Designing a minibinder against a bacterial ester cyclase

The site on this bacterial ester cyclase poses a problem of mixed chemistry. Its helices and loops set valines and phenylalanines beside hydroxyl groups, exposed backbone and charges of both signs. A binder must cover the greasy parts without stranding the polar ones.

Target sequence: MKRNTAPLLSFCAFLIAIFSCNNPSRNSSSMESNKLTDFGKNYAHAWCSQKPDSVAAFFAERGSLTVNNGTPAVGRTAIAKVAESFMTAFPDMIVNMDSIATTSRGVEFHWTLTGTNTGSNGTGKMVRISGVEIWQLDENGLVKESKGSFDSNEYNRQLQYGVDN

The starting binder, a helical protein of 64 residues: MEVEEFSLEELARLYAEMIFAEIAGNEELKEKYLEIFRKYYEQGKLPPEFQEMYEEIQKAIEKQ

Predicted starting complex, target first:
Amino acid sequence: MKRNTAPLLSFCAFLIAIFSCNNPSRNSSSMESNKLTDFGKNYAHAWCSQKPDSVAAFFAERGSLTVNNGTPAVGRTAIAKVAESFMTAFPDMIVNMDSIATTSRGVEFHWTLTGTNTGSNGTGKMVRISGVEIWQLDENGLVKESKGSFDSNEYNRQLQYGVDN
Amino acid sequence: MEVEEFSLEELARLYAEMIFAEIAGNEELKEKYLEIFRKYYEQGKLPPEFQEMYEEIQKAIEKQ
């Protein structure tokens, strides 16, 4: 039995299979998933930045942001001003990415927002609201359209009574 | 009261405040801001980025 003379090619094939299991991020599908995850994390961090233009930069020049089928903010100037309104209302705002995935509807970005409504004419109450943005990306990977949704009745309740009431 | 002409930047802020009021369910404040945009639209003073959006809002209202 020639165990010590096993072909190096046979061992290399086994190592290649092991490396494929250990390094899925090297195939193009894994790189696309990592890019989307990084994009989503960076988008959420932009909402935490107190810099409204950082949020707008994720959108195409004529990109849109709509919340709960309401009036769309179209273009980076309008989107930056919406972000500024949130940042002013909630100076301590944190937005976390809960998940991100490509679906038949587009890219689903799931988020949780926390903040205290201490801005001008604020209620002083804490909110914790989860929701989704459904993105259509342009050919450059920027957000061409974002349709956001969350429970507006619960948001209003928390603005008045706080998270725990 | 002094009637001041809003700059492009100030209109963008007022538009965002209208959206923020809408998100918060403050329909009275939303309508107050919408009236400002209606006035500017009728005068041909709306920036291009708001003109299309206002026109779509008008169409939705007319179909109601």
């Amino acid at each position: 039995m020639k165990r010590n003379t096993a072909p190096l090619l046979s061992f290399c094939a086994f190592l290649i299979a092991i490396f494929s299991c250990n390094n899925p991020s090297r195939n193009s599908s894994s790189m696309e998933s990592n890019k989307l995850t990084d994009f989503g994390k960076n988008y959420a961090h932009a909402w935490c930045s107190q810099k409204p233009d950082s949020v707008a930069a994720f959108f195409a020049e004529r990109g849109s942001l709509t919340v709960n089928n309401g009036t769309p903010a179209v273009g980076r100037t309008a989107i930056a001003k919406v972000a500024e309104s949130f940042m002013t209302a909630f100076p301590d705002m944190i937005v976390n990415m809960d998940s991100i995935a490509t679906t038949s509807r587009g890219v689903e970005f799931h988020w949780t927002l926390t903040g205290t409504n201490t801005g001008s004419n604020g209620t002083g109450k804490m909110v914790r609201i989860s929701g989704v943005e459904i993105w259509q990306l342009d050919e450059n990977g920027l957000v061409k359209e974002s349709k956001g949704s969350f429970d507006s009745n619960e948001y209003n309740r928390q603005l008045q009574y706080g998270v725990d009431n | 009261m002094e009637v001041e002409e809003f700059s492009l930047e100030e209109l963008a802020r007022l538009y965002a405040e209208m959206i923020f009021a809408e998100i918060a369910g403050n329909e009275e404040l939303k309508e107050k801001y919408l009236e400002i945009f209606r006035k500017y639209y009728e005068q041909g003073k709306l920036p291009p980025e708001f003109q299309e959006m206002y026109e779509e809002i008008q169409k939705a209202i007319e179909k109601q």

Every structure and outcome here is a computed prediction, with no affinity measurement behind it. Each design is built from the current lead and compared with it. Mutated residues are always the binder's, and the partners they contact are the target's.

What does F20A do? F20, in the binder's first helix, rests against the target's S85, F86 and A89. Result: the mutation is predicted to diminish binding, and no reliable pose emerges. Alanine is probably too short to cover the patch beneath the ring.

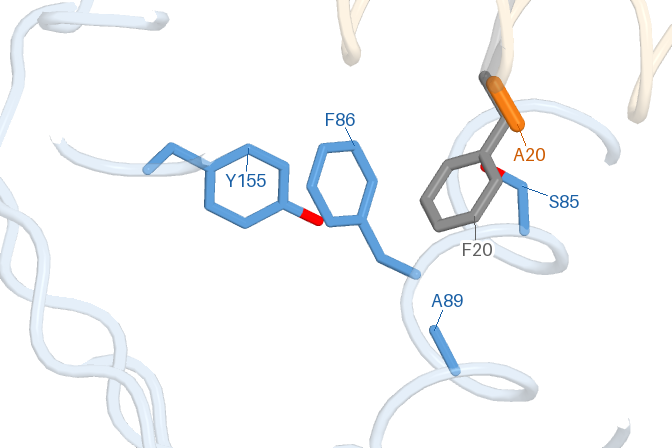
F20A beside S85, F86, A89 and Y155, with the old side chain gray, the new one orange and target residues blue. Throughout, dashed lines are the polar contacts of just the one model drawn; the discussion ignores those that don't recur across predictions.

How do A12S, F50L and I57L fare together? A12, in the first helix, grazes T77 and K81. In the third helix, F50 has no consistent partner and I57 lies against T71. Result: the trio is predicted to stabilize the complex greatly and becomes the current lead. S12 hydrogen bonds to K81, L50 brushes that lysine, and L57 stays on T71. The binder repositions, with A16 moving onto E84 and S85 and Y15 leaving T71 and P72. Serine's hydroxyl plausibly suits the lysine, but no single mutation can take the credit.

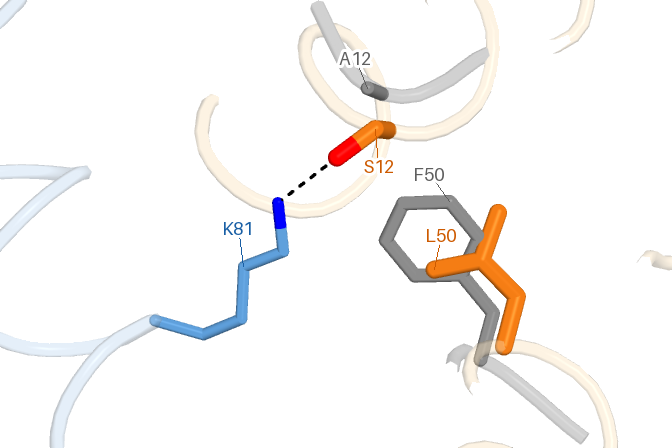
A12S and F50L near K81, with the old binder overlaid on the new pose.

What about A24M with Y33Q? A24 lightly touches Y155, N156 and L159, while Y33, in the second helix, skims N121. Result: a large predicted loss of binding, with no dependable placement. Methionine may be too long here, or losing the tyrosine may disturb the binder's fold.

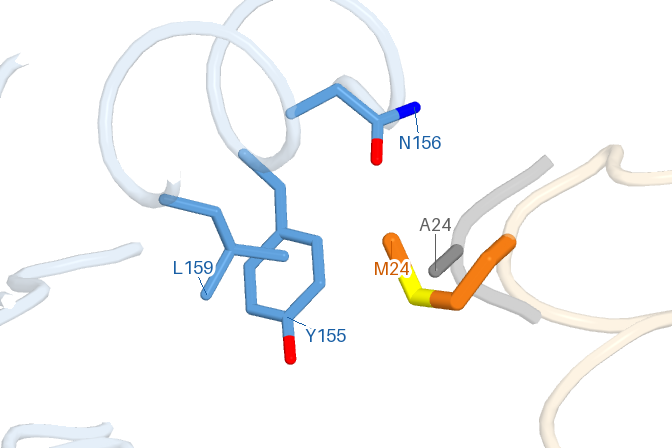
A24M beside Y155, N156 and L159.

What happens with I19T? I19 nestles against K81, V82 and S85. Result: the complex is predicted to be strongly destabilized, and its geometry becomes uncertain. Threonine keeps the branched shape but likely brings an unwelcome hydroxyl up against the nonpolar V82.

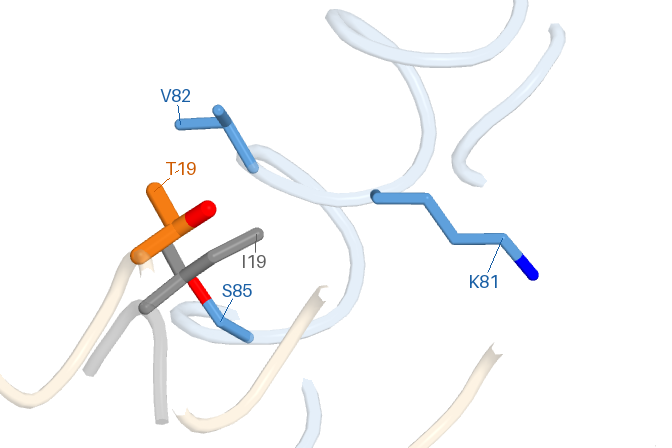
I19T beside K81, V82 and S85.

How does A24T compare? The alanine makes only glancing contact with Y155, N156 and L159. Result: threonine is predicted to boost binding and joins the current lead. It settles against Y155 and hydrogen bonds through its backbone to N156, while binder F20 gains contact with F86 and Y155. A compact branch seems to fill space that alanine leaves open.

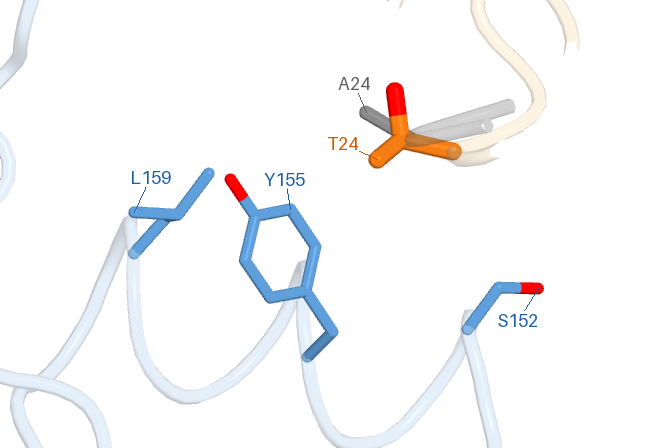
A24T beside S152, Y155 and L159.

What follows from A16H? A16 sits against E84 and S85 on a target helix. Result: binding is predicted to diminish sharply. Histidine touches the same residues, so the contacts alone do not explain the loss. Its ring may crowd a spot where the helices come close.

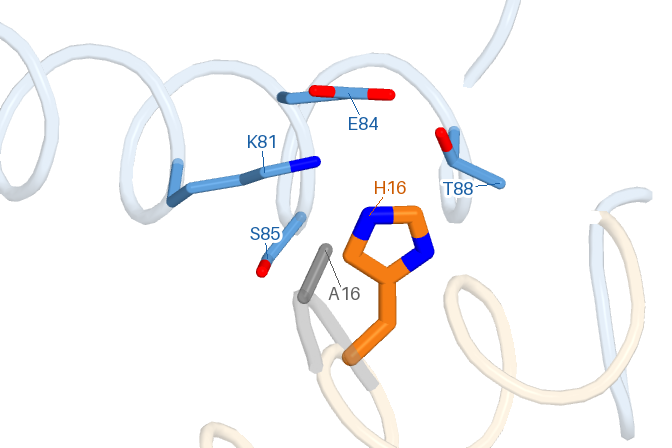
A16H beside K81, E84, S85 and T88.

What is the effect of M53Y? M53, in the third helix, lies across T77, A78 and K81. Result: this is predicted to destabilize the complex considerably. Tyrosine keeps those partners and even adds a hydrogen bond to the T77 backbone. Perhaps the rigid ring fits poorly enough to outweigh that bond.

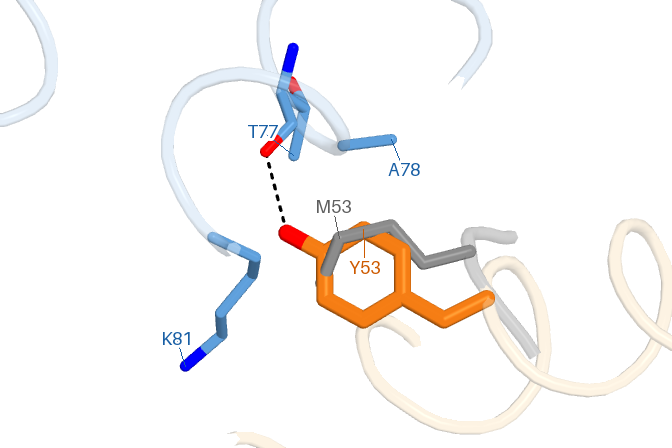
M53Y beside T77, A78 and K81.

How does the combination E22R, I23E and Y33P behave? E22 lies along G70 and T71, hydrogen bonding to the latter's side chain and backbone. I23 contacts V67, F86 and F150, and its backbone bonds to N68. Y33 has no regular partner. Result: predicted binding falls steeply, and the model cannot settle on a pose. Arginine removes a hydrogen bond acceptor, glutamate puts charge in a greasy pocket, and proline can break a helix. Any could be responsible.

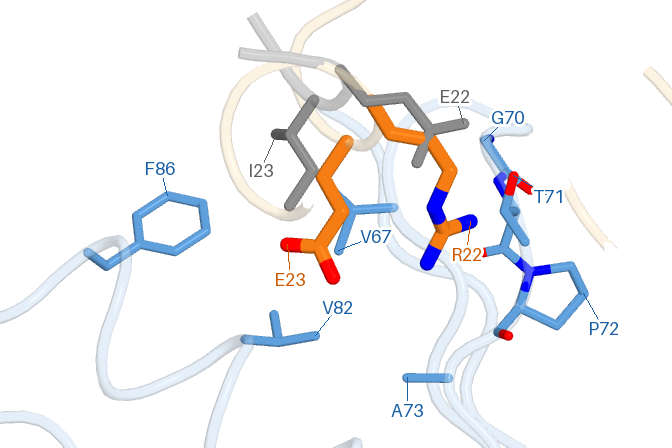
E22R and I23E near V67, G70, T71 and F86, with the variant overlaid on the earlier pose.

What does E49Y change? E49, in the third helix, leans on T77. Result: the swap is predicted to destabilize the complex severely, leaving no trustworthy arrangement. It trades a charge for a bulky ring, and either change could matter.

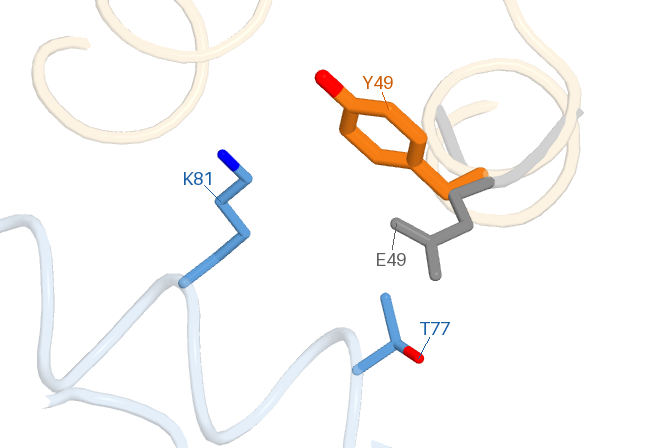
E49Y near T77 and K81, with the variant overlaid on the earlier pose.

And E49M? Here the glutamate touching T77 gives way to an uncharged chain of similar length. Result: again, binding is predicted to diminish greatly. M49 finds no lasting partner, and binder M53 also loses T77. Length alone apparently cannot replace glutamate.

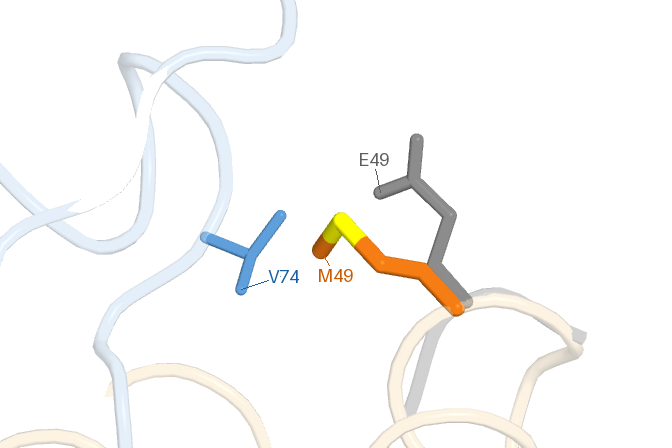
E49M near V74, with the old binder overlaid on the new pose.

Where does E49S lead? The same glutamate on T77 becomes small and polar. Result: the complex is predicted to be much less stable. S49 has no steady contact, the binder shifts, and S12 loses a hydrogen bond to K81. All three replacements remove a negative charge, which may matter near the target's K81, though the modest T77 contact does not explain such losses.

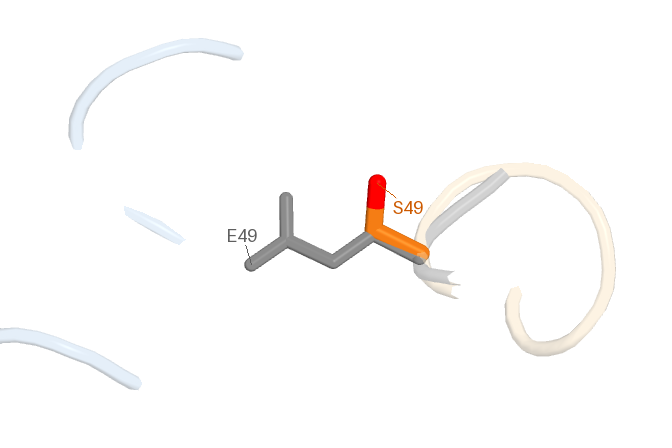
E49S with the old binder overlaid on the new pose and no target residue close enough to draw.

What comes of Y15E? In the current lead, Y15 of the first helix rests against K81. Result: glutamate is predicted to diminish binding substantially. It forms a salt bridge with K81, but binder E22 loses contact with G70 and a hydrogen bond to the T71 backbone. The charge pair seems a poor exchange for the ring's broad surface.

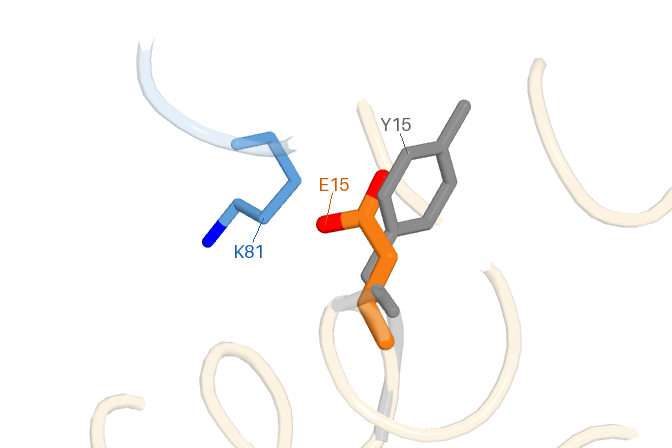
Y15E beside K81.

What do R13P, A16H and F20Q do as a set? R13 grazes E84, A16 meets E84 and S85, and F20 covers S85, F86, A89 and Y155. Result: they are predicted to destabilize the complex. P13 has no stable contact, H16 hydrogen bonds to E84, and Q20 bonds to S85 and Y155. Those bonds may not repay a proline in the helix and the lost phenyl ring. The drop is smaller than for A16H alone, so the other mutations may partly offset it.

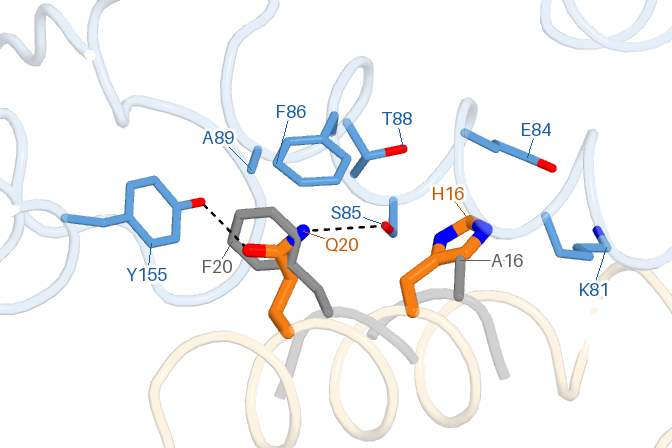
F20Q and A16H near E84, S85, F86, A89 and Y155.

How does T24K fare? T24 sits against Y155, its backbone bonded to N156. Result: lysine is predicted to diminish binding heavily, and the binder's placement becomes unreliable. Together with the earlier methionine design, this suggests that long side chains do not fit here.

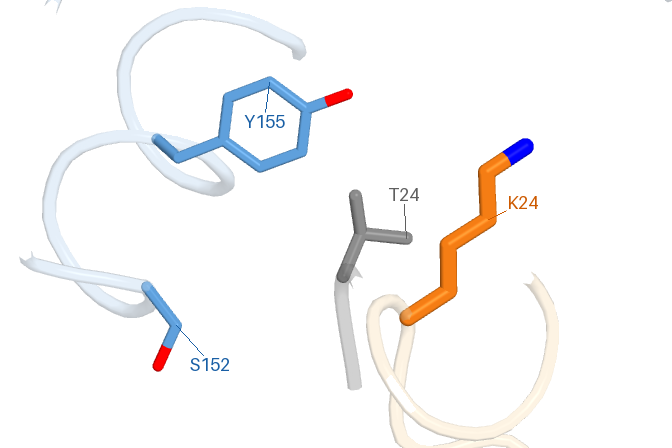
T24K beside S152 and Y155.

What about Y15V? The tyrosine lying against K81 becomes a short, branched hydrocarbon. Result: a major predicted destabilization of the complex. V15 loses steady contact with the target, the binder moves, and S12 gives up a hydrogen bond to K81. Valine probably lacks the reach to stand in for the ring.

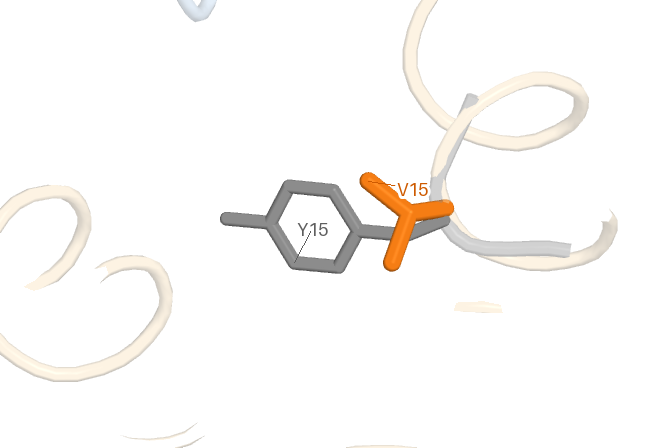
Y15V with the old binder overlaid on the new pose and no target residue close enough to draw.

What happens with M53L? The methionine spans T77, A78 and K81. Result: leucine is predicted to stabilize the complex, and this design becomes the current lead. L53 keeps the same partners, while binder Q64 gains contact with P72. The contacts say little about why, but leucine is less floppy than methionine, less bulky than tyrosine and well suited to a helix.

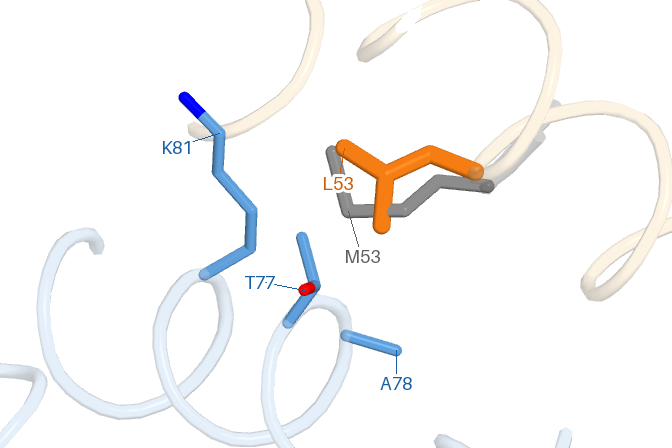
M53L beside T77, A78 and K81.

What does Y15F do? The tyrosine against K81 loses only its hydroxyl. Result: predicted binding is essentially unchanged, so the current lead keeps Y15. Phenylalanine still lies against K81. Set beside glutamate and valine, this suggests that the ring is what counts.

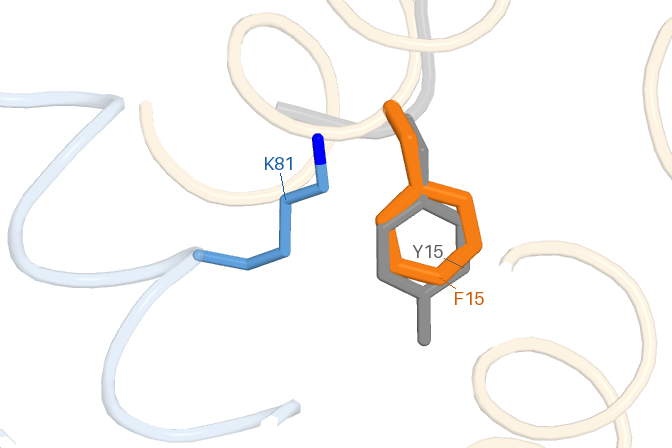
Y15F beside K81.

How do I19V and F20H work together? I19 now touches V82, and F20 covers S85, F86, A89 and Y155. Result: the pair is predicted to boost binding and is carried forward. V19 contacts V82 and S85, while H20 sits against S85 and Y155 and hydrogen bonds to the latter. Binder I23 loses N68 and F150, and L57 leaves T71. Valine stays nonpolar, unlike threonine, and histidine offers both a ring and a polar group, but their contributions cannot be separated.

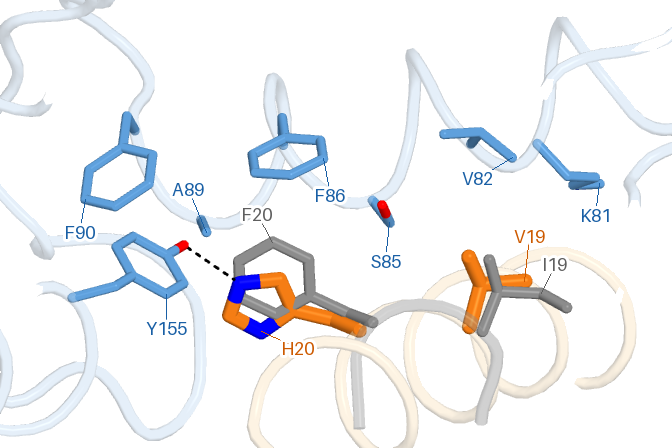
F20H and I19V near V82, S85, F86 and Y155.

That design is the best overall and is predicted to bind far better than the start, with a confidently modelled interface. It carries A12S, I19V, F20H, A24T, F50L, M53L and I57L.

Final sequence: MEVEEFSLEELSRLYAEMVHAEITGNEELKEKYLEIFRKYYEQGKLPPELQELYEELQKAIEKQ

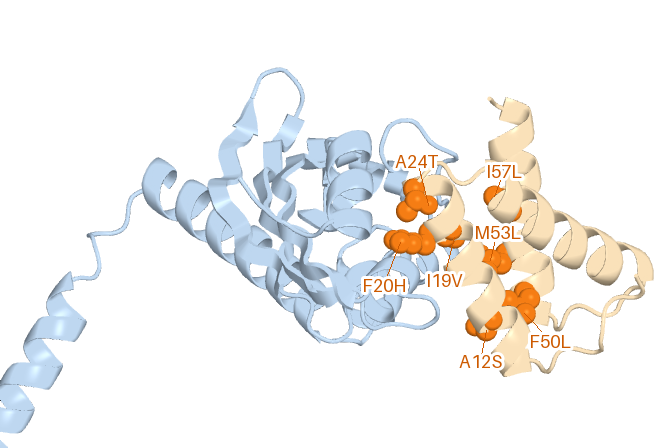
The final complex, with the target pale blue, the binder pale orange and side chains that differ from the start as orange spheres.

The predictions favor a binder whose first helix carries most of the interface. They point to an aromatic ring at 15 against the target's K81, a small residue at 16 facing E84 and S85, a nonpolar branch at 19 on V82, a ring at 20 by S85 and Y155, and a compact threonine at 24. Less certain, because they were changed only in combination, are serine at 12 for K81, glutamate at 22 for T71 and isoleucine at 23 for V67 and F86.

On the third helix, the predictions favor glutamate at 49 and leucine at 53, both by T77. Binder E56 also forms a salt bridge with the target's R62, and Q64 bonds to G70 and T71, though neither was varied. They disfavor bulky rings at 16 and 53, long chains at 24, a hydroxyl at 19, and losing the rings at 15 and 20 or the glutamate at 49. On this target, an added hydrogen bond or salt bridge does not by itself improve predicted binding, and side chain shape appears to matter at least as much.